Engineer: The target is LolB, an outer-membrane lipoprotein from Betaproteobacteria: MRRAWLVAGLLALTAGCATLDQSAPVSRPARETIKAFHIEGRIAVRHDSESFSAGIDWRHDAQADEIVVSGPLGQGLARLTADRGSAQLETADQRRYMAADMEGLSEQVFGTRLPVSGLARWVLGRTSSGGAARLDEAGRIAGLAEQGWVIEYLRYENETRDALPELLLARRGGVEVRLIIDHWNLAR

The starting binder is a nanobody: QVQLQESGGGLVQPGGSLRLSCAASGFTFSSYGMSWVRQAPGEGREWVSDIGWRSGPKFYADSVKGRFTIARDNVKNTLYLLMDSLKSDDTAVYYCARHGRFAPLRGRGPAHWGQGTQVTVSS

Predicted starting complex, target first:
């Protein structure tokens, strides 16, 4: 009896570990219908010889964006908020950076205009009508050239057509951005 | 090699004015945020003012707001601190510093420093 329970317990543990990496495919809506999301992940930015990496918590909807950037110990480093008429970054030392939009804000803060308005489409695996895309076997974007950026979709959450991206690598000139999405939440 | 050389310090009476300069070389000046930091005798370094890259935003310590103005000339690769209404508490060595590109997110940690210029406010 004790040996049978230990074997069942070990099998349950191994089954549990296996299912963590291969969680049943989530049923995702068509990516074109997604209007709002919350992601948690990690971002690494390289600009020439300098780099920065952090945790990221991004809430997006049609009206606004909120991005929280955190350090390795979970400490808040910055909070970015944006809507149709303004963008603001507040840093941990309580400095405020202001611009008309997120692209202007990125120029003030990082010294380059990032096409941040396109990022919401790109993290969903979508392109504008003017973008050039290469598709994988499931008909999802594997590579994208848009607005001077080249974006590689190195991993999706699973093999289904509507799976969402988990690892993106974007390049433009001397700038490289790596985004790892650890968790997607599409809850209304 | 990053090089920063401050100048324009000196002895001035309370209420007086000075303009500090910092000549920069060895890097693309307009691509970096810059700051002024001061150190009074027997004290640690105190942040005074920052200016963003190119023509970015300006920030001031509360102790100098309204009296000091930071400026940069990206053609001459020179940083300025215009100091008005000087007080005895402003007596310090003033240092020019260059920060990394991600300092707004990472903090004002490691930077390249100049040698400093002495400002003395005394009757």
């Amino acid at each position: 009896m004790r040996r049978a329970w230990l074997v069942a317990g070990l099998l349950a543990l191994t089954a549990g570990c296996a299912t963590l990496d291969q969680s049943a495919p989530v049923s995702r809506p068509a990516r074109e219908t997604i209007k709002a999301f919350h992601i948690e992940g990690r971002i690494a930015v390289r600009h020439d010889s300098e780099s920065f990496s952090a945790g990221i918590d991004w809430r997006h909807d049609a009206q606004a964006d909120e991005i929280v950037v955190s350090g390795p110990l979970g400490q808040g480093l910055a909070r970015l908020t944006a809507d149709r008429g303004s963008a603001q970054l507040e840093t941990a030392d309580q400095r405020r950076y202001m611009a008309a939009d997120m692209e202007g804000l990125s120029e003030q803060v990082f010294g380059t205009r990032l096409p941040v308005s396109g990022l919401a489409r790109w993290v969903l695996g979508r392109t504008s009508s003017g973008g050039a895309a290469r598709l994988d076997e499931a008909g999802r974007i594997a590579g994208l050239a848009e607005q001077g950026w080249v974006i590689e979709y190195l991993r999706y959450e699973n093999e289904t057509r509507d799976a969402l991206p988990e690892l993106l690598l974007a390049r433009r000139g001397g700038v490289e951005v790596r985004l790892i999405i650890d968790h997607w939440n599409l809850a209304r | 090699q990053v090089q920063l050389q401050e100048s324009g310090g000196g002895l001035v009476q309370p209420g007086g004015s000075l303009r500090l300069s910092c000549a920069a070389s060895g890097f693309t000046f307009s691509s970096y945020g810059m700051s002024w930091v001061r150190q009074a005798p027997g004290e640690g370094r105190e942040w005074v003012s920052d200016i963003g890259w190119r023509s970015g935003p300006k920030f001031y310590a509360d102790s100098v707001k309204g009296r000091f103005t930071i400026a940069r000339d990206n053609v001459k690769n020179t940083l300025y601190l215009l100091m008005d209404s000087l007080k005895s508490d402003d007596t310090a060595v003033y240092y020019c510093a260059r920060h990394g590109r991600f300092a707004p997110l990472r903090g004002r940690g490691p930077a390249h420093w100049g040698q400093g210029t002495q400002v003395t406010v005394s009757s």

Where do they meet?

Analyst: The site spans target strands carrying Val45, Glu50, Phe52, Leu89, Arg95 and Tyr97, plus a helix with Gln108 to Phe110 and the loop after it. The nanobody engages mainly through its CDR2 and CDR3 loops. Numbering is sequential along each chain, with no antibody scheme. All structures and outcomes here are computed predictions, not experimental measurements.

Engineer: How does the binder fare with phenylalanine 59 to valine and arginine 106 to tyrosine?

Analyst: Phe59 in CDR2 lies against the target's Arg95, Arg96 and Tyr97. Arg106 in CDR3 touches target Phe52 and hydrogen-bonds to the Ser51 backbone. The mutant is inferior by the score, so the start remains the incumbent. No reliable pose emerges. Valine may cover too little surface, but either edit could be responsible.

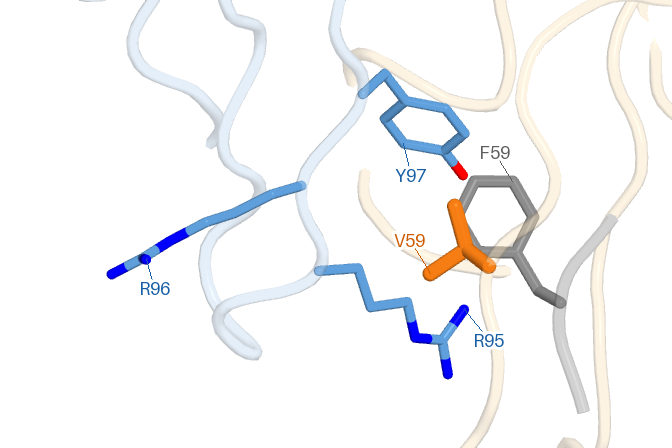
Phenylalanine 59 to valine, with the old side chain gray, the new one orange, and target Arg95, Arg96 and Tyr97 blue. Dashes in these pictures mark polar contacts in a single prediction; some don't hold up in repeat predictions, and the text doesn't count them.

Engineer: What about phenylalanine 102 to tyrosine with leucine 105 to tryptophan?

Analyst: Both are in CDR3. Phe102 nestles among target Val45, Glu50, Ser51, Phe52 and Phe110, while Leu105 meets Phe52, Leu89 and Phe110. Predicted binding is much weaker. The mutant cannot be placed with confidence, perhaps because larger side chains crowd this mostly hydrophobic patch.

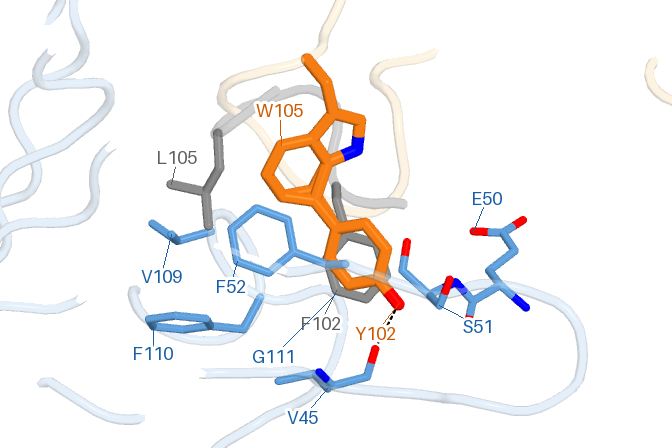
Phenylalanine 102 to tyrosine and leucine 105 to tryptophan, near target Val45, Phe52 and Phe110.

Engineer: And phenylalanine 102 to isoleucine with arginine 106 to histidine?

Analyst: Both original residues touch target Ser51 and Phe52. By the score, this mutant is far inferior, and its placement is uncertain. Branched isoleucine may substitute poorly for a flat ring, though histidine's share is unknown.

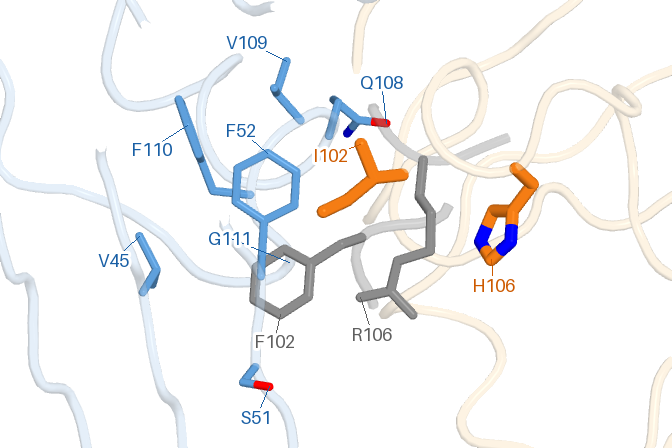
Phenylalanine 102 to isoleucine and arginine 106 to histidine, near target Val45, Ser51 and Phe52.

Engineer: What does leucine 105 to tryptophan do alone?

Analyst: The leucine sits against target Phe52, Leu89 and Phe110. Replacing it makes predicted binding much weaker, with no dependable pose. Tryptophan is hydrophobic too, so size or shape is the likely difficulty.

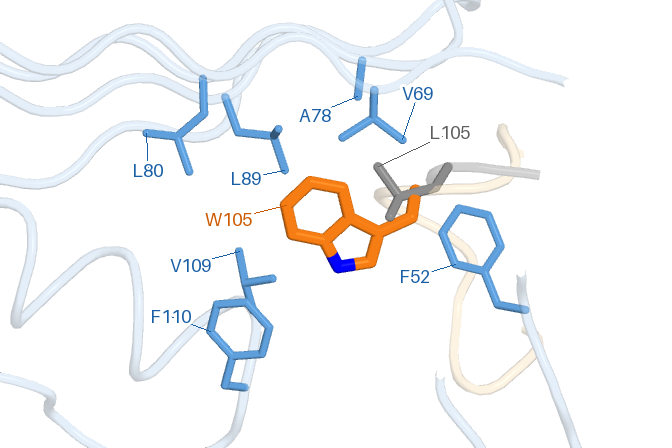
Leucine 105 to tryptophan, among target Phe52, Leu89 and Phe110.

Engineer: And phenylalanine 102 to tyrosine alone?

Analyst: That ring's target neighbors include Val45, Phe52 and Phe110. The mutant is far inferior by the score and has no convincing pose. Tyrosine adds only a hydroxyl, which suggests little room or little tolerance for a buried polar group.

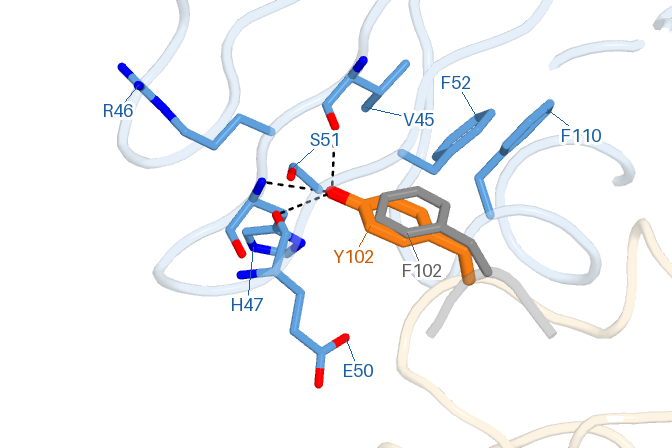
Phenylalanine 102 to tyrosine, beside target Val45, Glu50, Phe52 and Phe110.

Engineer: How about arginine 106 to serine?

Analyst: The arginine reaches target Phe52 and the Ser51 backbone. Predicted binding is stronger, and this mutant becomes the incumbent. Serine keeps the Phe52 contact without the hydrogen bond. Binder Arg108 also no longer sits close to target Arg95, so reduced repulsion between positive charges may contribute.

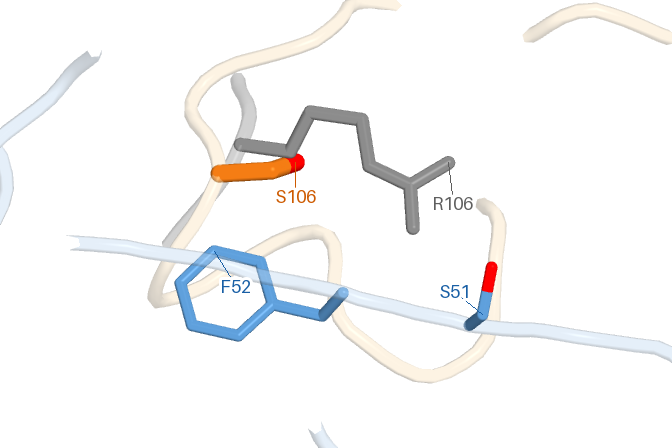
Arginine 106 to serine, with target Ser51 and Phe52.

Engineer: From there, what of tryptophan 53 to proline with serine 106 to asparagine?

Analyst: Trp53 in CDR2 covers target Glu107, Gln108, Phe110 and Gly111, hydrogen-bonding to the backbone of the first two. Ser106 touches target Phe52. The mutant is superior by the score, and both edits carry forward. Pro53 rests on target Val109, Phe110 and Gly111, and Asn106 retains Phe52. Binder Arg54 now lies against target Glu107, while framework Trp47 leaves target Arg95. Compact proline may suit the helix end, but neither edit can be credited alone.

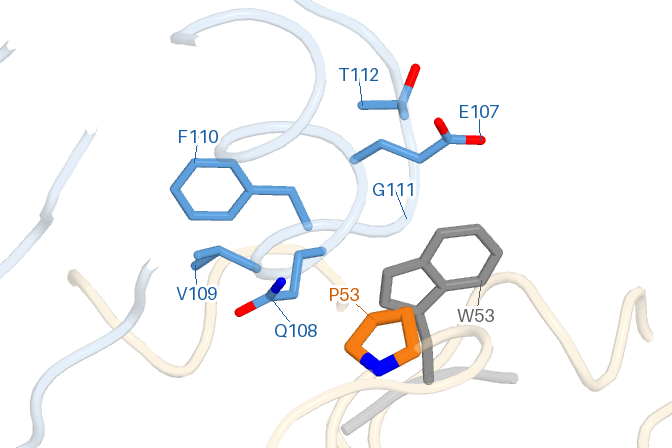
Tryptophan 53 to proline, against target Glu107 through Thr112.

Engineer: What happens with arginine 54 to glycine and phenylalanine 102 to tyrosine?

Analyst: Arg54 in CDR2 forms a salt bridge with target Glu107, and Phe102 occupies the patch around target Val45 and Phe52. Predicted binding is much weaker than the incumbent's, with no trustworthy pose. The tyrosine was already costly alone, so this says little about glycine.

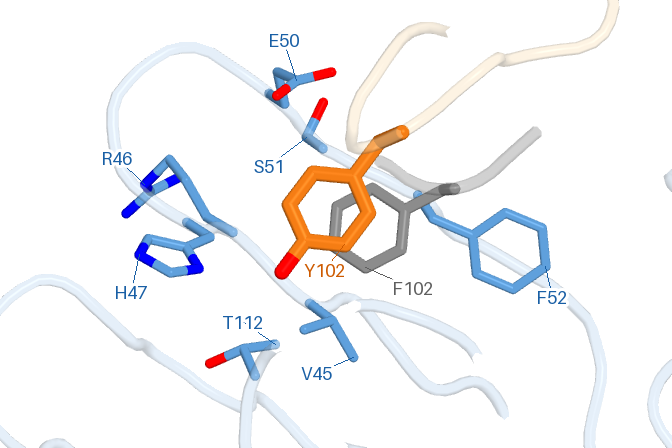
Phenylalanine 102 to tyrosine, laid onto the earlier design's pose near target Val45, Glu50 and Phe52.

Engineer: And arginine 54 to leucine by itself?

Analyst: The arginine both leans on target Glu107 and pairs with its charge. This mutant is far inferior by the score, and its position is unresolved. A branched hydrocarbon may be ill suited to this polar spot, though that does not single out the salt bridge as the cause.

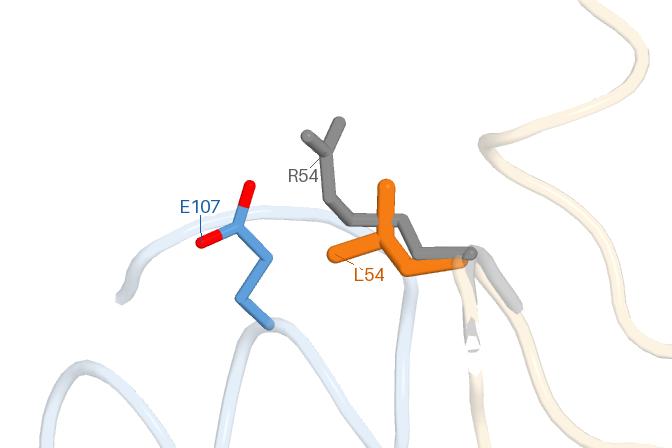
Arginine 54 to leucine, overlaid on the earlier design's pose beside target Glu107.

Engineer: What about serine 31 to threonine with leucine 105 to tryptophan?

Analyst: Ser31 in CDR1 grazes target Phe110 and Gly111, and Leu105 now contacts target Phe52 and Phe110. Predicted binding is weaker. Thr31 stays peripheral, and Trp105 adds target Val109. Binder Trp47 regains target Arg95, but Pro53 loses target Val109 and Phe110, and Tyr32 loses its hydrogen bond to target Glu50. The bulky ring plausibly displaces other parts of the binder, although threonine's effect is not isolated.

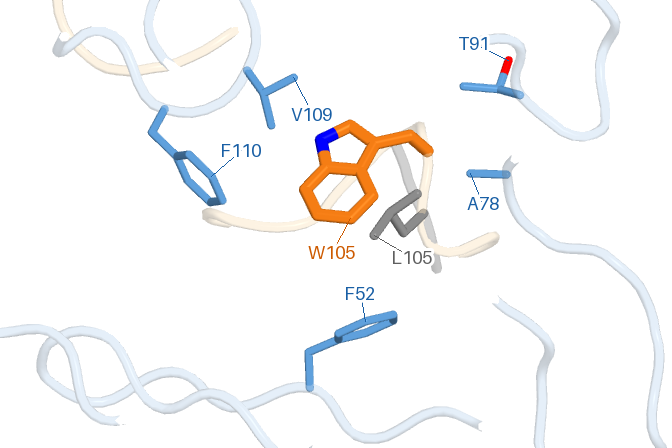
Leucine 105 to tryptophan, with target Phe52, Val109 and Phe110.

Engineer: How does tyrosine 32 to leucine compare?

Analyst: Tyr32 in CDR1 hydrogen-bonds to target Glu50. The mutant is about level by the score, and the incumbent stays. Leucine makes no lasting target contact, so that bond seems to contribute little.

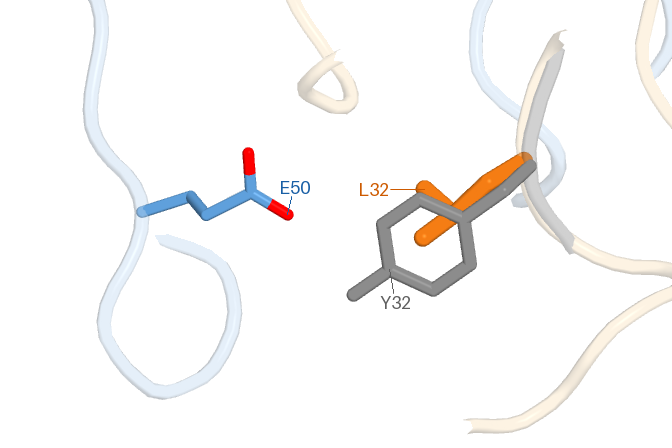
Tyrosine 32 to leucine, near target Glu50.

Engineer: And arginine 101 to glutamate with phenylalanine 102 to valine?

Analyst: Arg101 in CDR3 hydrogen-bonds to target His47 and the Phe110 backbone, and holds Glu50 through a salt bridge and a backbone hydrogen bond. Phe102 fills the adjoining hydrophobic patch. Predicted binding is much weaker, and no clear pose results. Glutamate could repel target Glu50, and valine could leave a gap, but their effects cannot be separated.

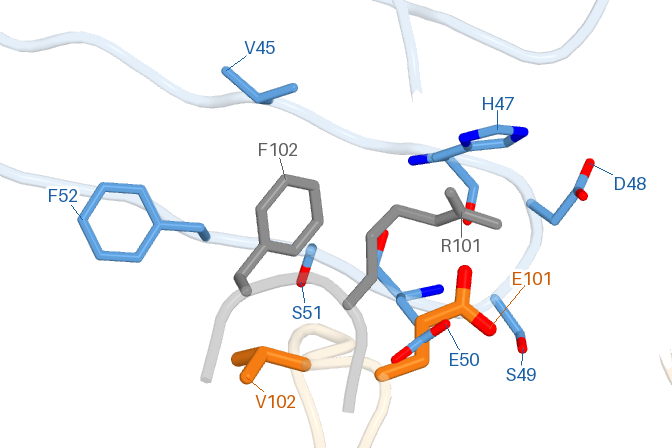
Arginine 101 to glutamate and phenylalanine 102 to valine, laid onto the earlier design's pose near target His47, Glu50 and Phe52.

Engineer: What about phenylalanine 102 to leucine?

Analyst: The ring touches target Val45, Glu50, Ser51, Phe52 and Phe110. By the score, the mutant is far inferior. Leucine gains target His47 and a backbone hydrogen bond to Glu50, but loses Val45 and Phe110. Elsewhere, binder Tyr32 loses its hydrogen bond and Arg54 its close fit against target Glu107, while Trp47 regains target Arg95. Hydrophobicity alone seems insufficient without the ring's reach and shape.

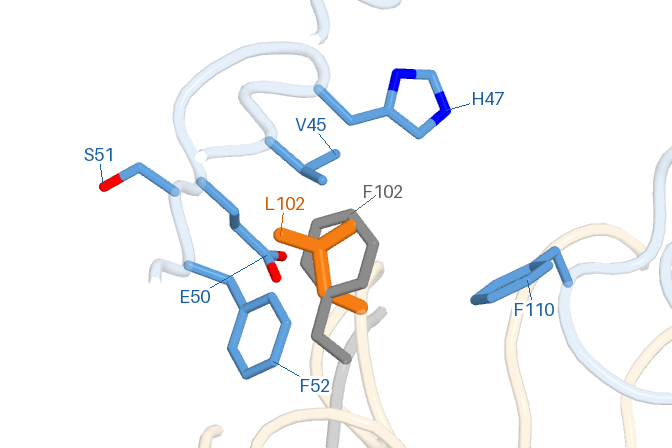
Phenylalanine 102 to leucine, among target Val45, His47, Phe52 and Phe110.

Engineer: How do serine 31 to isoleucine and phenylalanine 59 to tryptophan fare?

Analyst: Ser31 brushes target Phe110 and Gly111, and Phe59 rests on target Arg95 and Tyr97. Predicted binding is stronger, making this the incumbent. Ile31 adds faint contacts with target His47 and Thr112, Trp59 keeps the same partners, and binder Arg54 loses target Glu107, salt bridge included. A broader ring may cover its partners better, but the contacts do not clearly explain the gain or assign it to either edit.

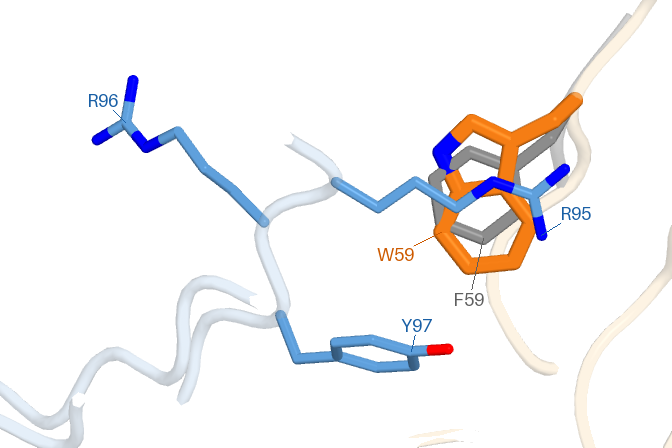
Phenylalanine 59 to tryptophan, against target Arg95, Arg96 and Tyr97.

Engineer: What of tyrosine 32 to phenylalanine with proline 57 to leucine?

Analyst: Tyr32 bonds to target Glu50, and Pro57 in CDR2 sits on target Tyr97. The mutant is far inferior by the score and lacks a reliable pose. Since leucine at 32 gave up the same bond at little cost, suspicion falls on losing proline, which may hold CDR2 in shape.

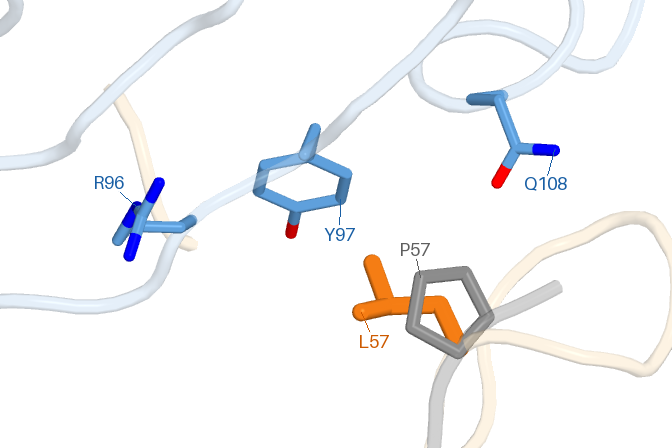
Proline 57 to leucine, overlaid on the earlier design's pose near target Arg96, Tyr97 and Gln108.

Engineer: And arginine 101 to threonine?

Analyst: In this incumbent, Arg101 contacts and hydrogen-bonds with target His47, Glu50 and Phe110, without a salt bridge. Predicted binding is much weaker with threonine, and the pose is uncertain. The short side chain probably cannot span from strand to helix.

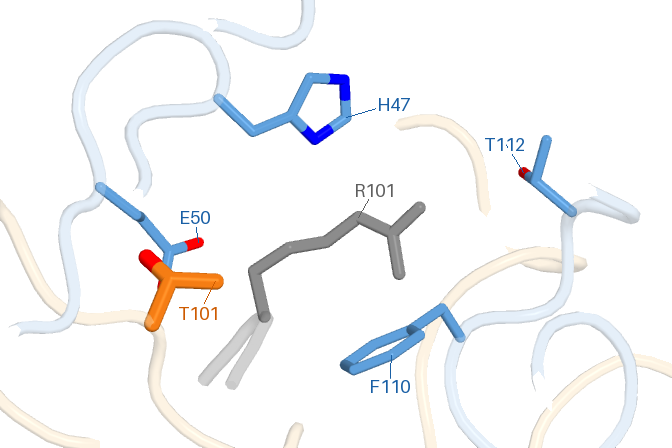
Arginine 101 to threonine, laid onto the earlier design's pose near target His47, Glu50 and Phe110.

Engineer: Which design comes out best overall?

Analyst: The incumbent with Ile31, Pro53, Trp59 and Asn106. It is far superior to the start by the score, with moderate confidence in its predicted interface. Its sequence is: QVQLQESGGGLVQPGGSLRLSCAASGFTFSIYGMSWVRQAPGEGREWVSDIGPRSGPKWYADSVKGRFTIARDNVKNTLYLLMDSLKSDDTAVYYCARHGRFAPLNGRGPAHWGQGTQVTVSS

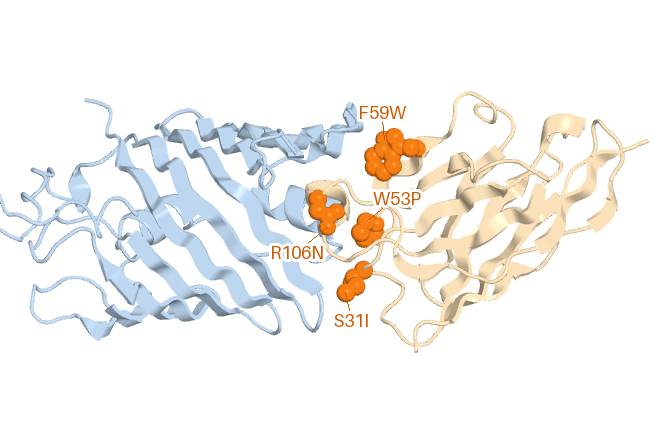
The whole final complex, with the target pale blue, the binder pale orange, and side chains that differ from the start as orange spheres.

Engineer: So what does this target want from a binder?

Analyst: The predictions favor a closely fitted CDR3. That means long, hydrogen-bonding Arg101 between target His47 and Phe110, the plain aromatic ring of Phe102 against target Val45 and Phe52, and medium-sized, hydrophobic Leu105 against target Phe52, Leu89 and Phe110. At 106, they favor a small, neutral polar residue over arginine.

In CDR2, they favor keeping Arg54, which ends up hydrogen-bonded to the target's Gly111 backbone. Pro53 at the target helix, and Pro57 and Trp59 on target Tyr97, have support only from paired edits. Binder Asp50 and Arg98 form salt bridges with target Arg95 and Glu50 respectively, but no mutant tests them.

The predictions argue against tyrosine or aliphatic residues at 102, tryptophan at 105, threonine at 101 and leucine at 54.